Student: The target is a PduM family microcompartment protein from Veillonella: MNAKESATVDMLVQLIVQRLRERRESAAVISLTSDASPAETVLLHHQTITVTDVTFGQLQQLLTGVRTPWIQWLDKGLAYECDITIKTAMPVNRMFHPAMILTWPFTFRDKYDKRIYSCKDRCITATTVRAYENDSALLLFRGQHVTALAQEVIQTKHIDVIEGVVRYADW

The starting design is a 68-residue minibinder: MEESFNYFLSAFAEFLGPDAEEKEFMLALRIVAEILGELQVEYKDSPGYEIFKGLSELLPEYIKEAEN

Predicted starting complex, target first:
């Protein structure tokens, strides 16, 4: 390999390294106005992405595996190992399905930026809720139990407990 | 072209450092493959375009083989 060829490859490496460093430090906020795919270049250029204005119907697509373009875009985001936050267009409420929180490796936040957690265990312990953010929401399946110690932690951390309509026994 | 590709991989591995695990290296290479596609368009008329083109053709095959 001659000196001109190695200089070209060295320049390429420097361009790529610069792009990767910029990406690691970059965050994007995009509004989901339809089921259309956001630009794929957002995933390439940003490590951290918040998708806002996600409607209840769009959230349901996460649960059912509907292959709309924006769901396919989310799958690509996982392949790029982006840190994706889904911010809903509405406050968290009992009609939200806890399985969607548990199935996807995304951060879920409501309209007011309140983080939404769910738990896979029938019995929710203090150890579990100590890991949650202050001022968050815990969306329960109907029939899950919160221990007395967990309830004390929930009160101290100001966690809003919402008992959903989906039965734990049915999941 | 194989010489340039091996030189590229070595230089990129130095960027990631000696402590990078195989998972980190392979993830970075997947992102790099897409960046090369953008750079190939951006630098279409530049000197060294044939090196850009060659690397962008070889890298996806390397990733595919390494992950299998």
């Amino acid at each position: 390999m001659n000196a001109k060829e190695s200089a070209t490859v060295d320049m390429l490496v420097q361009l790529i390294v610069q792009r990767l460093r910029e990406r690691r430090e970059s965050a994007a906020v995009i509004s989901l106005t339809s089921d259309a795919s956001p630009a794929e270049t957002v995933l390439l250029h940003h490590q951290t992405i918040t998708v806002t204005d996600v409607t209840f119907g769009q959230l349901q697509q996460l649960l059912t595996g509907v292959r709309t373009p924006w769901i396919q875009w989310l799958d690509k985001g996982l392949a790029y190992e982006c840190d994706i936050t889904i911010k809903t267009a509405m406050p968290v409420n009992r009609m939200f399905h806890p399985a969607m929180i548990l199935t996807w490796p995304f951060t879920f936040r409501d309209k007011y930026d309140k983080r939404i957690y769910s738990c896979k265990d029938r019995c929710i312990t203090a150890t579990t809720v100590r890991a949650y953010e202050n001022d968050s929401a815990l969306l329960l399946f109907r029939g899950q139990h919160v221990t007395a110690l967990a309830q004390e932690v929930i009160q101290t951390k100001h966690i809003d407990v919402i008992e959903g309509v989906v039965r734990y026994a049915d999941w | 072209m194989e010489e340039s590709f091996n030189y590229f991989l070595s230089a990129f591995a130095e960027f990631l450092g000696p402590d990078a695990e195989e998972k980190e290296f392979m993830l970075a290479l997947r992102i790099v493959a897409e960046i090369l596609g953008e750079l190939q368009v951006e630098y279409k008329d530049s000197p060294g375009y044939e090196i850009f083109k060659g690397l962008s053709e070889l890298l996806p095959e390397y990733i595919k083989e390494a992950e299998n």

Where do they meet?

Tutor: The binder's three helices cover a hydrophobic helical stretch of the target, including Val9, Leu12, Val13, Ile16 and Leu20, and reach Arg19, Leu44 and His45. All structures and binding effects here are computed predictions, not laboratory measurements.

Student: Take that design as the template. Its Glu34 rests against target Leu44. How would a mutant differing only by E34R compare?

Tutor: Predicted affinity is comparable, so the template stays. Arg34 keeps that contact, forms a salt bridge with target Glu40 and hydrogen-bonds to Tyr80. These bonds may only repay the cost of shedding water.

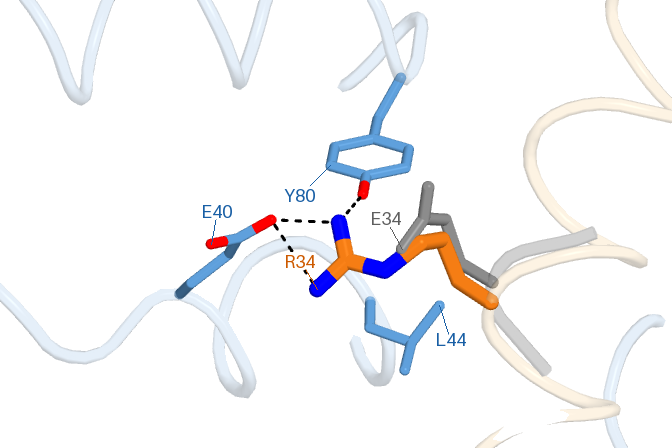
E34R beside target Glu40, Leu44 and Tyr80, with the old side chain gray, the new one orange and target residues blue. Here and below, any dashes link polar atoms that lie close in one sampled model; the description keeps to bonds found in a majority of the models.

Student: Binder Tyr43 touches target Leu15. Would Y43W make the binder better?

Tutor: Probably not; it looks unchanged and is set aside. Trp43 also reaches target Met11 and Leu12, but other contacts disappear, including binder Phe52's with Met11, perhaps cancelling the gain.

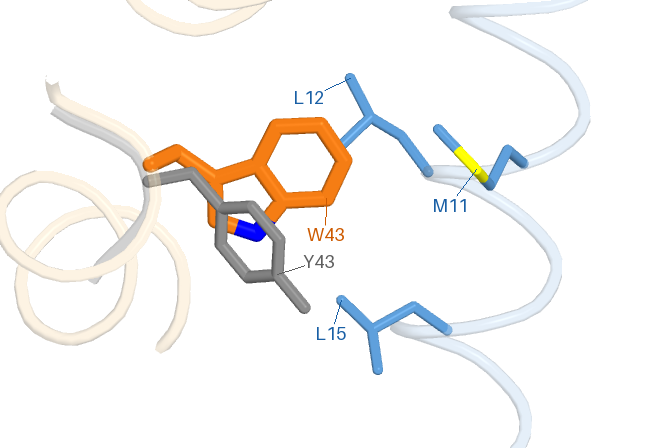
Y43W with target Met11, Leu12 and Leu15.

Student: Binder Phe8 lies against target Val9, Val13 and Ile16. In what direction, if any, would F8Y move binding?

Tutor: Downward, in the prediction, so Phe8 stays. The mutant cannot be placed reliably, leaving no contacts to interpret.

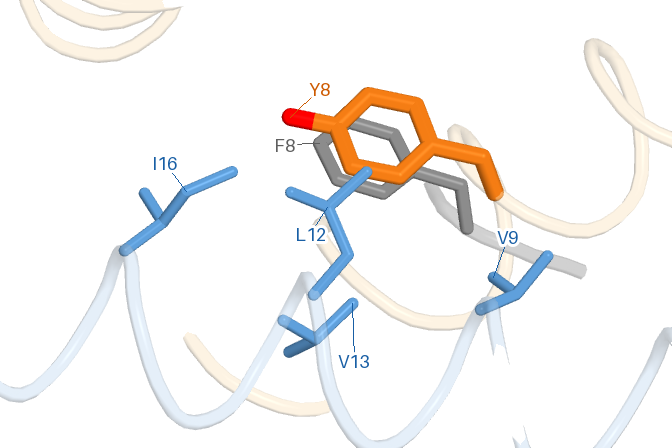
F8Y with target Val9, Leu12, Val13 and Ile16.

Student: Binder Phe15 meets target Val17. How would binding shift with F15A?

Tutor: It is predicted to strengthen, and this becomes the template. Ala15 only grazes target Val13 and Val17, while binder Leu27 gains target Tyr80 and some other contacts lapse. The ring may have crowded the first helix against the target.

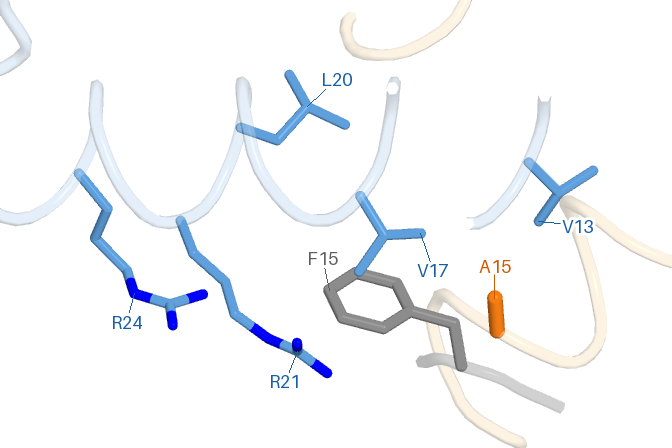
F15A with target Val13, Val17 and Leu20.

Student: Binder Phe12 contacts target Ile16 and Leu20, while Glu21, in a binder loop, has no steady partner. How would a mutant with F12L and E21S compare?

Tutor: Predicted affinity is higher, and both edits join the template. Leu12 brushes target Val13 and Ile16, Ser21 brushes target Glu81, and binder Lys23 and Arg30 gain target Glu81 and Tyr80, respectively. Less bulk or less charge repulsion could explain it, but neither edit is isolated.

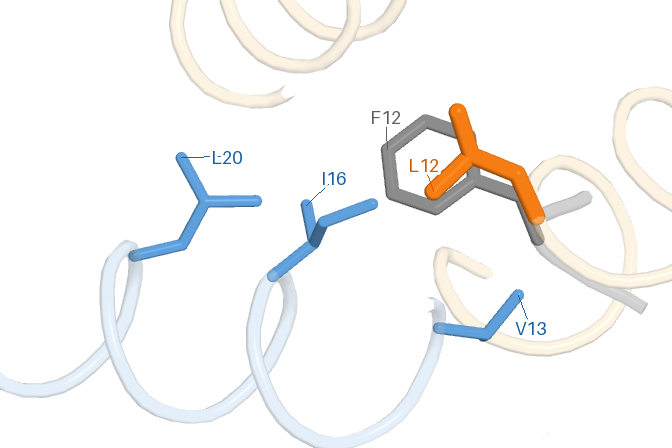
F12L with target Val13, Ile16 and Leu20.

Student: Ile31, on the binder's second helix, touches target Arg19 and Leu20. Would I31V help?

Tutor: Probably not; the prediction is about the same, so Ile31 remains. Valine keeps both partners and adds target Leu44, suggesting either branched side chain fits.

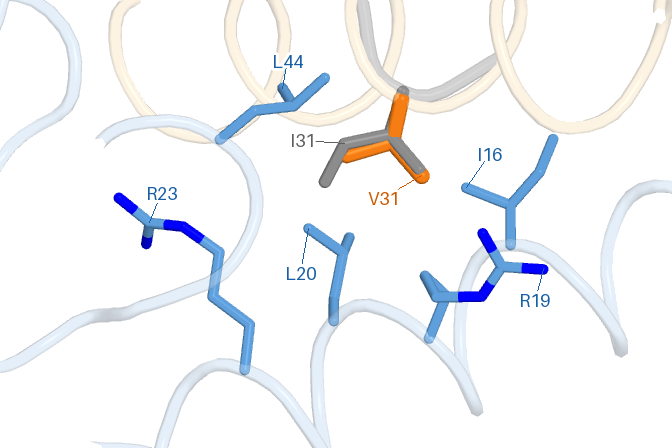
I31V with target Arg19, Leu20 and Leu44.

Student: Binder Ala15 grazes target Val13 and Val17, and binder Ile35 meets target Ile16 and Arg19. Which way would A15V with I35L move binding?

Tutor: Predicted binding stays put, as does the template. Val15 sits more snugly against the same partners, while Leu35 contacts target Leu12, Leu15 and Ile16, leaving Arg19. This may be an even trade.

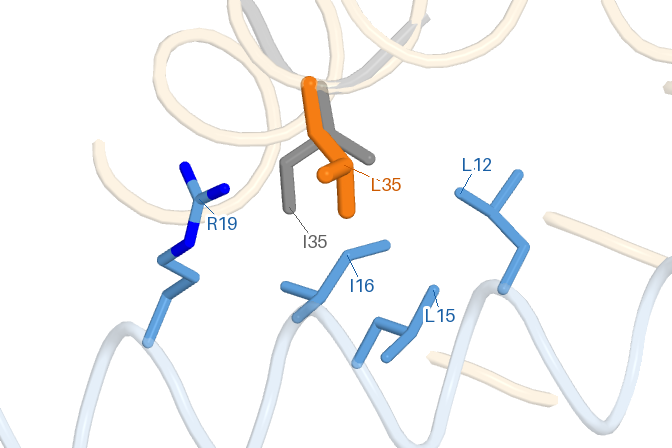
I35L with target Leu12, Leu15, Ile16 and Arg19.

Student: Binder Leu12 brushes target Val13 and Ile16, and binder Leu39 touches target Leu15. How would binding shift with L12D and L39N?

Tutor: It is expected to weaken, so neither is kept. Asp12 still skims the same residues, and Asn39 has no stable contact. A charge beside hydrocarbon, lost packing, or both could be responsible.

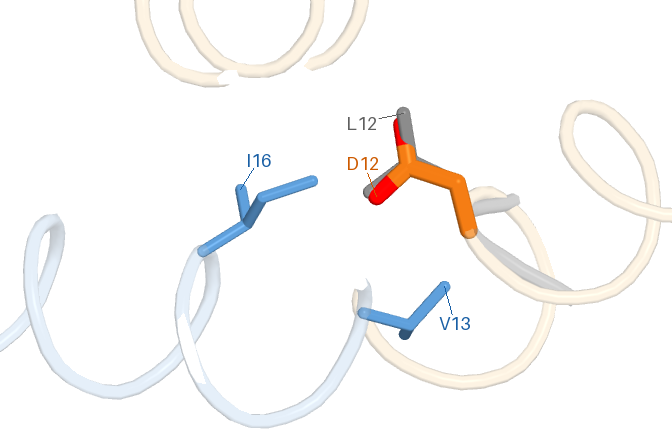
L12D with target Val13 and Ile16.

Student: Binder Ser21 lightly touches target Glu81, and binder Arg30 leans on target Tyr80. Imagine a mutant with S21E and R30I. How would it compare?

Tutor: Predicted affinity is lower, and the template stands. Ile30 still meets Tyr80, while Glu21 has no steady partner. Restoring an acid and removing a positive charge may both be unwelcome near target Glu81.

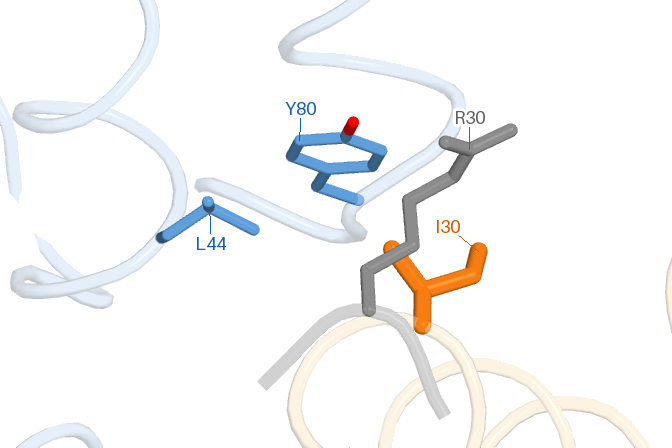
R30I with target Leu44 and Tyr80.

Student: Binder Tyr7 covers target Met1, Ser6, Val9 and Asp10, hydrogen-bonding to the last. Binder Ile35 still meets Ile16 and Arg19. Would Y7K with I35L be better?

Tutor: Probably not; it looks worse and is dropped. Lys7 retains only target Met1, and Leu35 touches target Leu12 and Leu15. Since I35L is tolerated alongside A15V, losing the tyrosine is the likelier cause, though unproven.

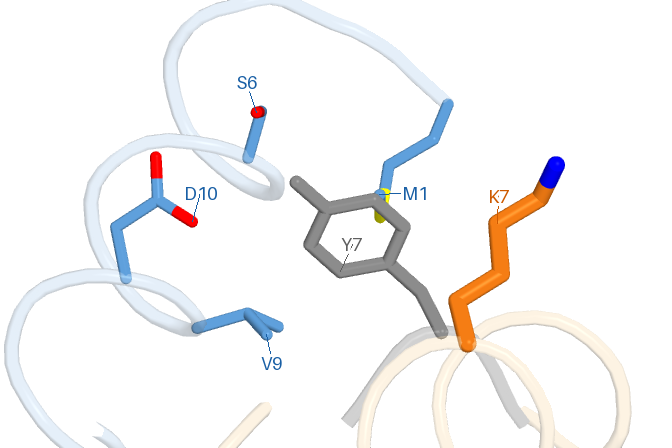
Y7K with target Met1, Ser6, Val9 and Asp10.

Student: Binder Phe8 now contacts target Val9, Leu12, Val13 and Ile16. In what direction would F8Y move binding on this template?

Tutor: Downward again, as modelled, so Phe8 stays. Tyr8 loses target Ile16, and binder Ile35 and Leu36 lose contacts too. A hydroxyl probably suits this oily patch poorly.

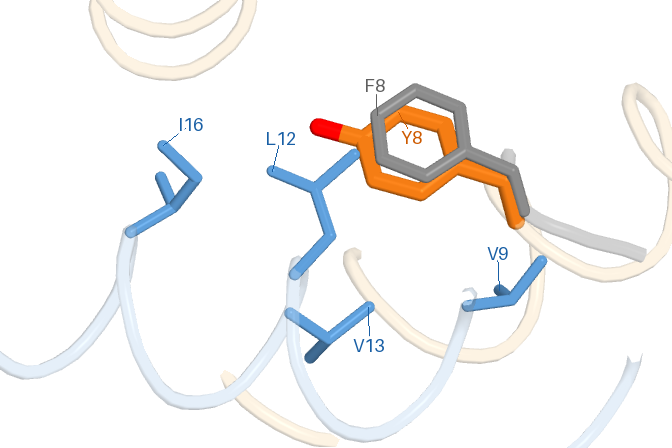
F8Y beside target Val9, Leu12, Val13 and Ile16.

Student: Binder Leu12 has only light contact with target Val13 and Ile16. How would binding shift with L12G?

Tutor: It is predicted to weaken greatly, so leucine stays. Gly12 just grazes Val13, and binder Lys23 and Arg30 leave target Glu81 and Tyr80, although other contacts form. Glycine may destabilize the helix or remove support within the binder.

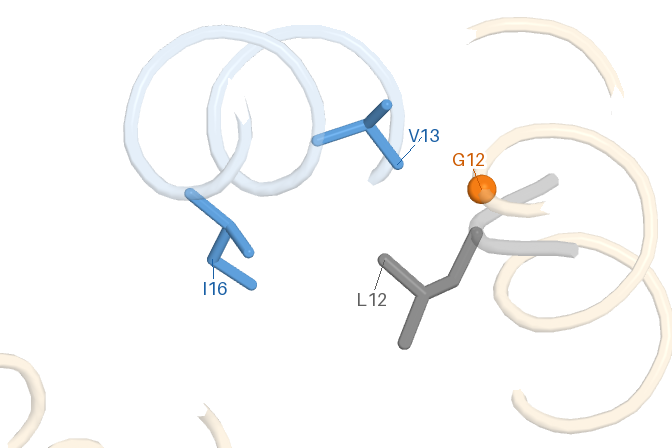
L12G with target Val13 and Ile16.

Student: Binder Val32 rests on target Ile16. How would a mutant differing only by V32G compare?

Tutor: Predicted affinity is far higher, making this the template. Gly32 hardly touches Ile16, but binder Ile31 gains target Ile16 and Leu44, and binder Ile35 gains target Leu12. Removing the side chain plausibly lets the second helix settle closer.

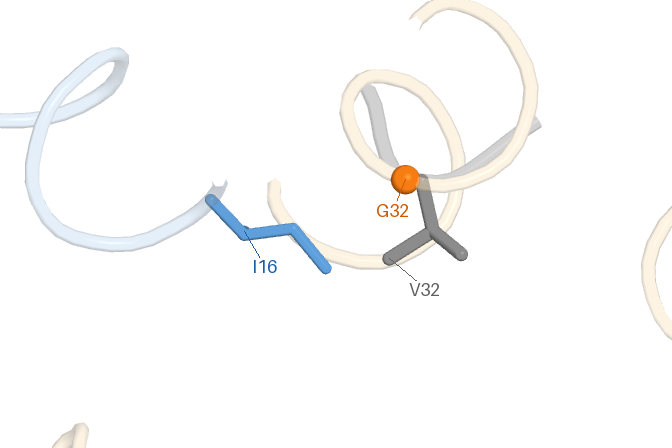
V32G with target Ile16.

Student: Binder Leu27 lies against target Leu20, Arg23 and Tyr80. Would L27G make the binder better?

Tutor: Probably not; it looks far worse, and Leu27 is retained. Gly27 keeps only a faint touch on Leu20. The leucine apparently fills a space that glycine leaves empty.

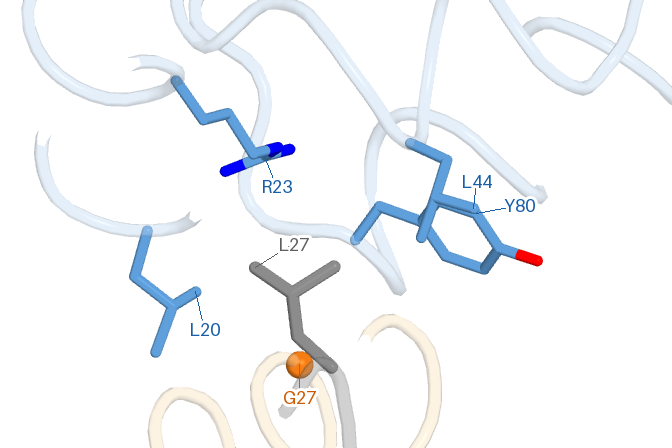
L27G with target Leu20, Arg23, Leu44 and Tyr80.

Student: Binder Ala15 skims target Val13 and Val17, and binder Gly32 skims target Ile16. Which way would A15L with G32M move binding?

Tutor: Sharply downward, by prediction, so both are discarded. Leu15 contacts target Val13, Gln14 and Val17, and Met32 contacts target Leu12 and Ile16. However, binder Phe8 and Ile35 lose target Leu12, and binder Leu12 loses Ile16. Bulk at either position may prop the proteins apart.

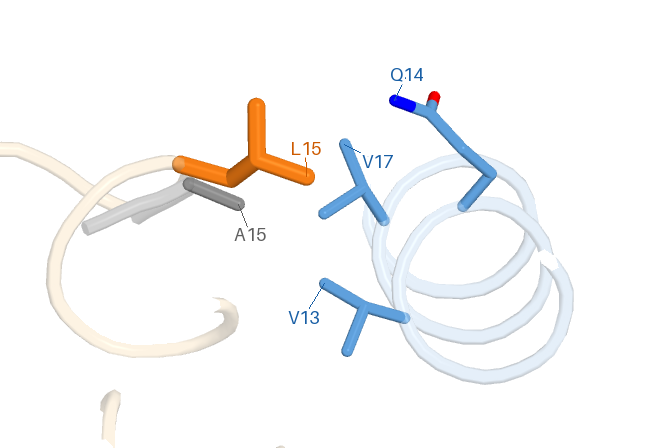
A15L with target Val13, Gln14 and Val17.

Student: Binder Ser4 grazes target Met1 and Val9, while binder Phe8 spans target Val9, Leu12, Val13 and Ile16. How would binding shift with S4L and F8M?

Tutor: It is not expected to shift, and the template stays. Leu4 meets target Met1, Glu5 and Val9, Met8 keeps only Val9 and Leu12, and binder Glu3 releases target Met1. The added packing may offset the losses.

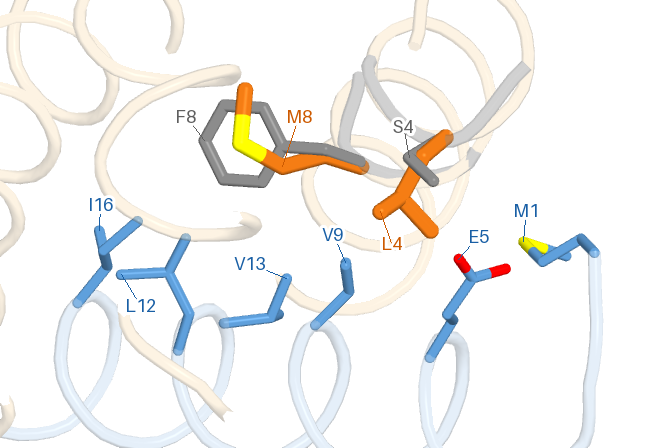
S4L and F8M with target Met1, Glu5, Val9, Leu12, Val13 and Ile16.

Student: Which design is best overall?

Tutor: The mutant carrying F12L, F15A, E21S and V32G, which ranks far above the start and has a confidently predicted interface: MEESFNYFLSALAEALGPDASEKEFMLALRIGAEILGELQVEYKDSPGYEIFKGLSELLPEYIKEAEN

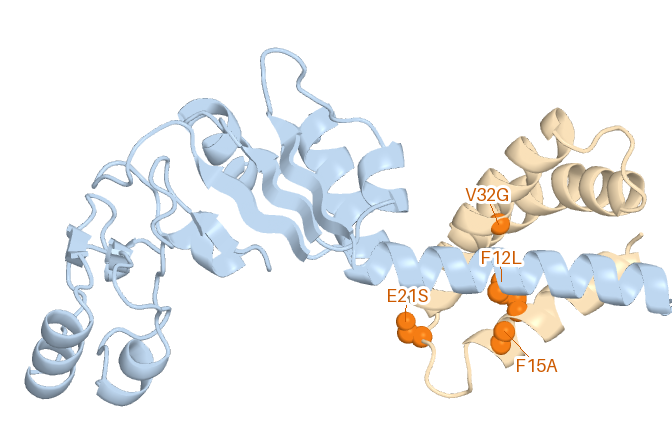
The final complex, with the target pale blue, the binder pale orange and side chains that differ from the start as orange spheres.

Student: What does this target want from a binder?

Tutor: The predictions favor hydrophobic side chains along the target helix from Val9 to Leu20, supplied by binder Phe8, Leu12, Leu27, Ile31 and Ile35. Around them, binder Tyr7 and Arg30 hydrogen-bond to target Asp10 and Tyr80, respectively, and binder Glu34 and Glu38 pair with target Arg19, though position 34 also accepts arginine.

They also favor small residues at binder positions 15 and 32, which seem to let their neighbors fit. Avoid tyrosine at 8 and glycine at 12 or 27. Paired edits warn, less specifically, against lysine at 7, polar residues at 12 and 39, bulk at 15 and 32, and an acid at 21 combined with loss of Arg30.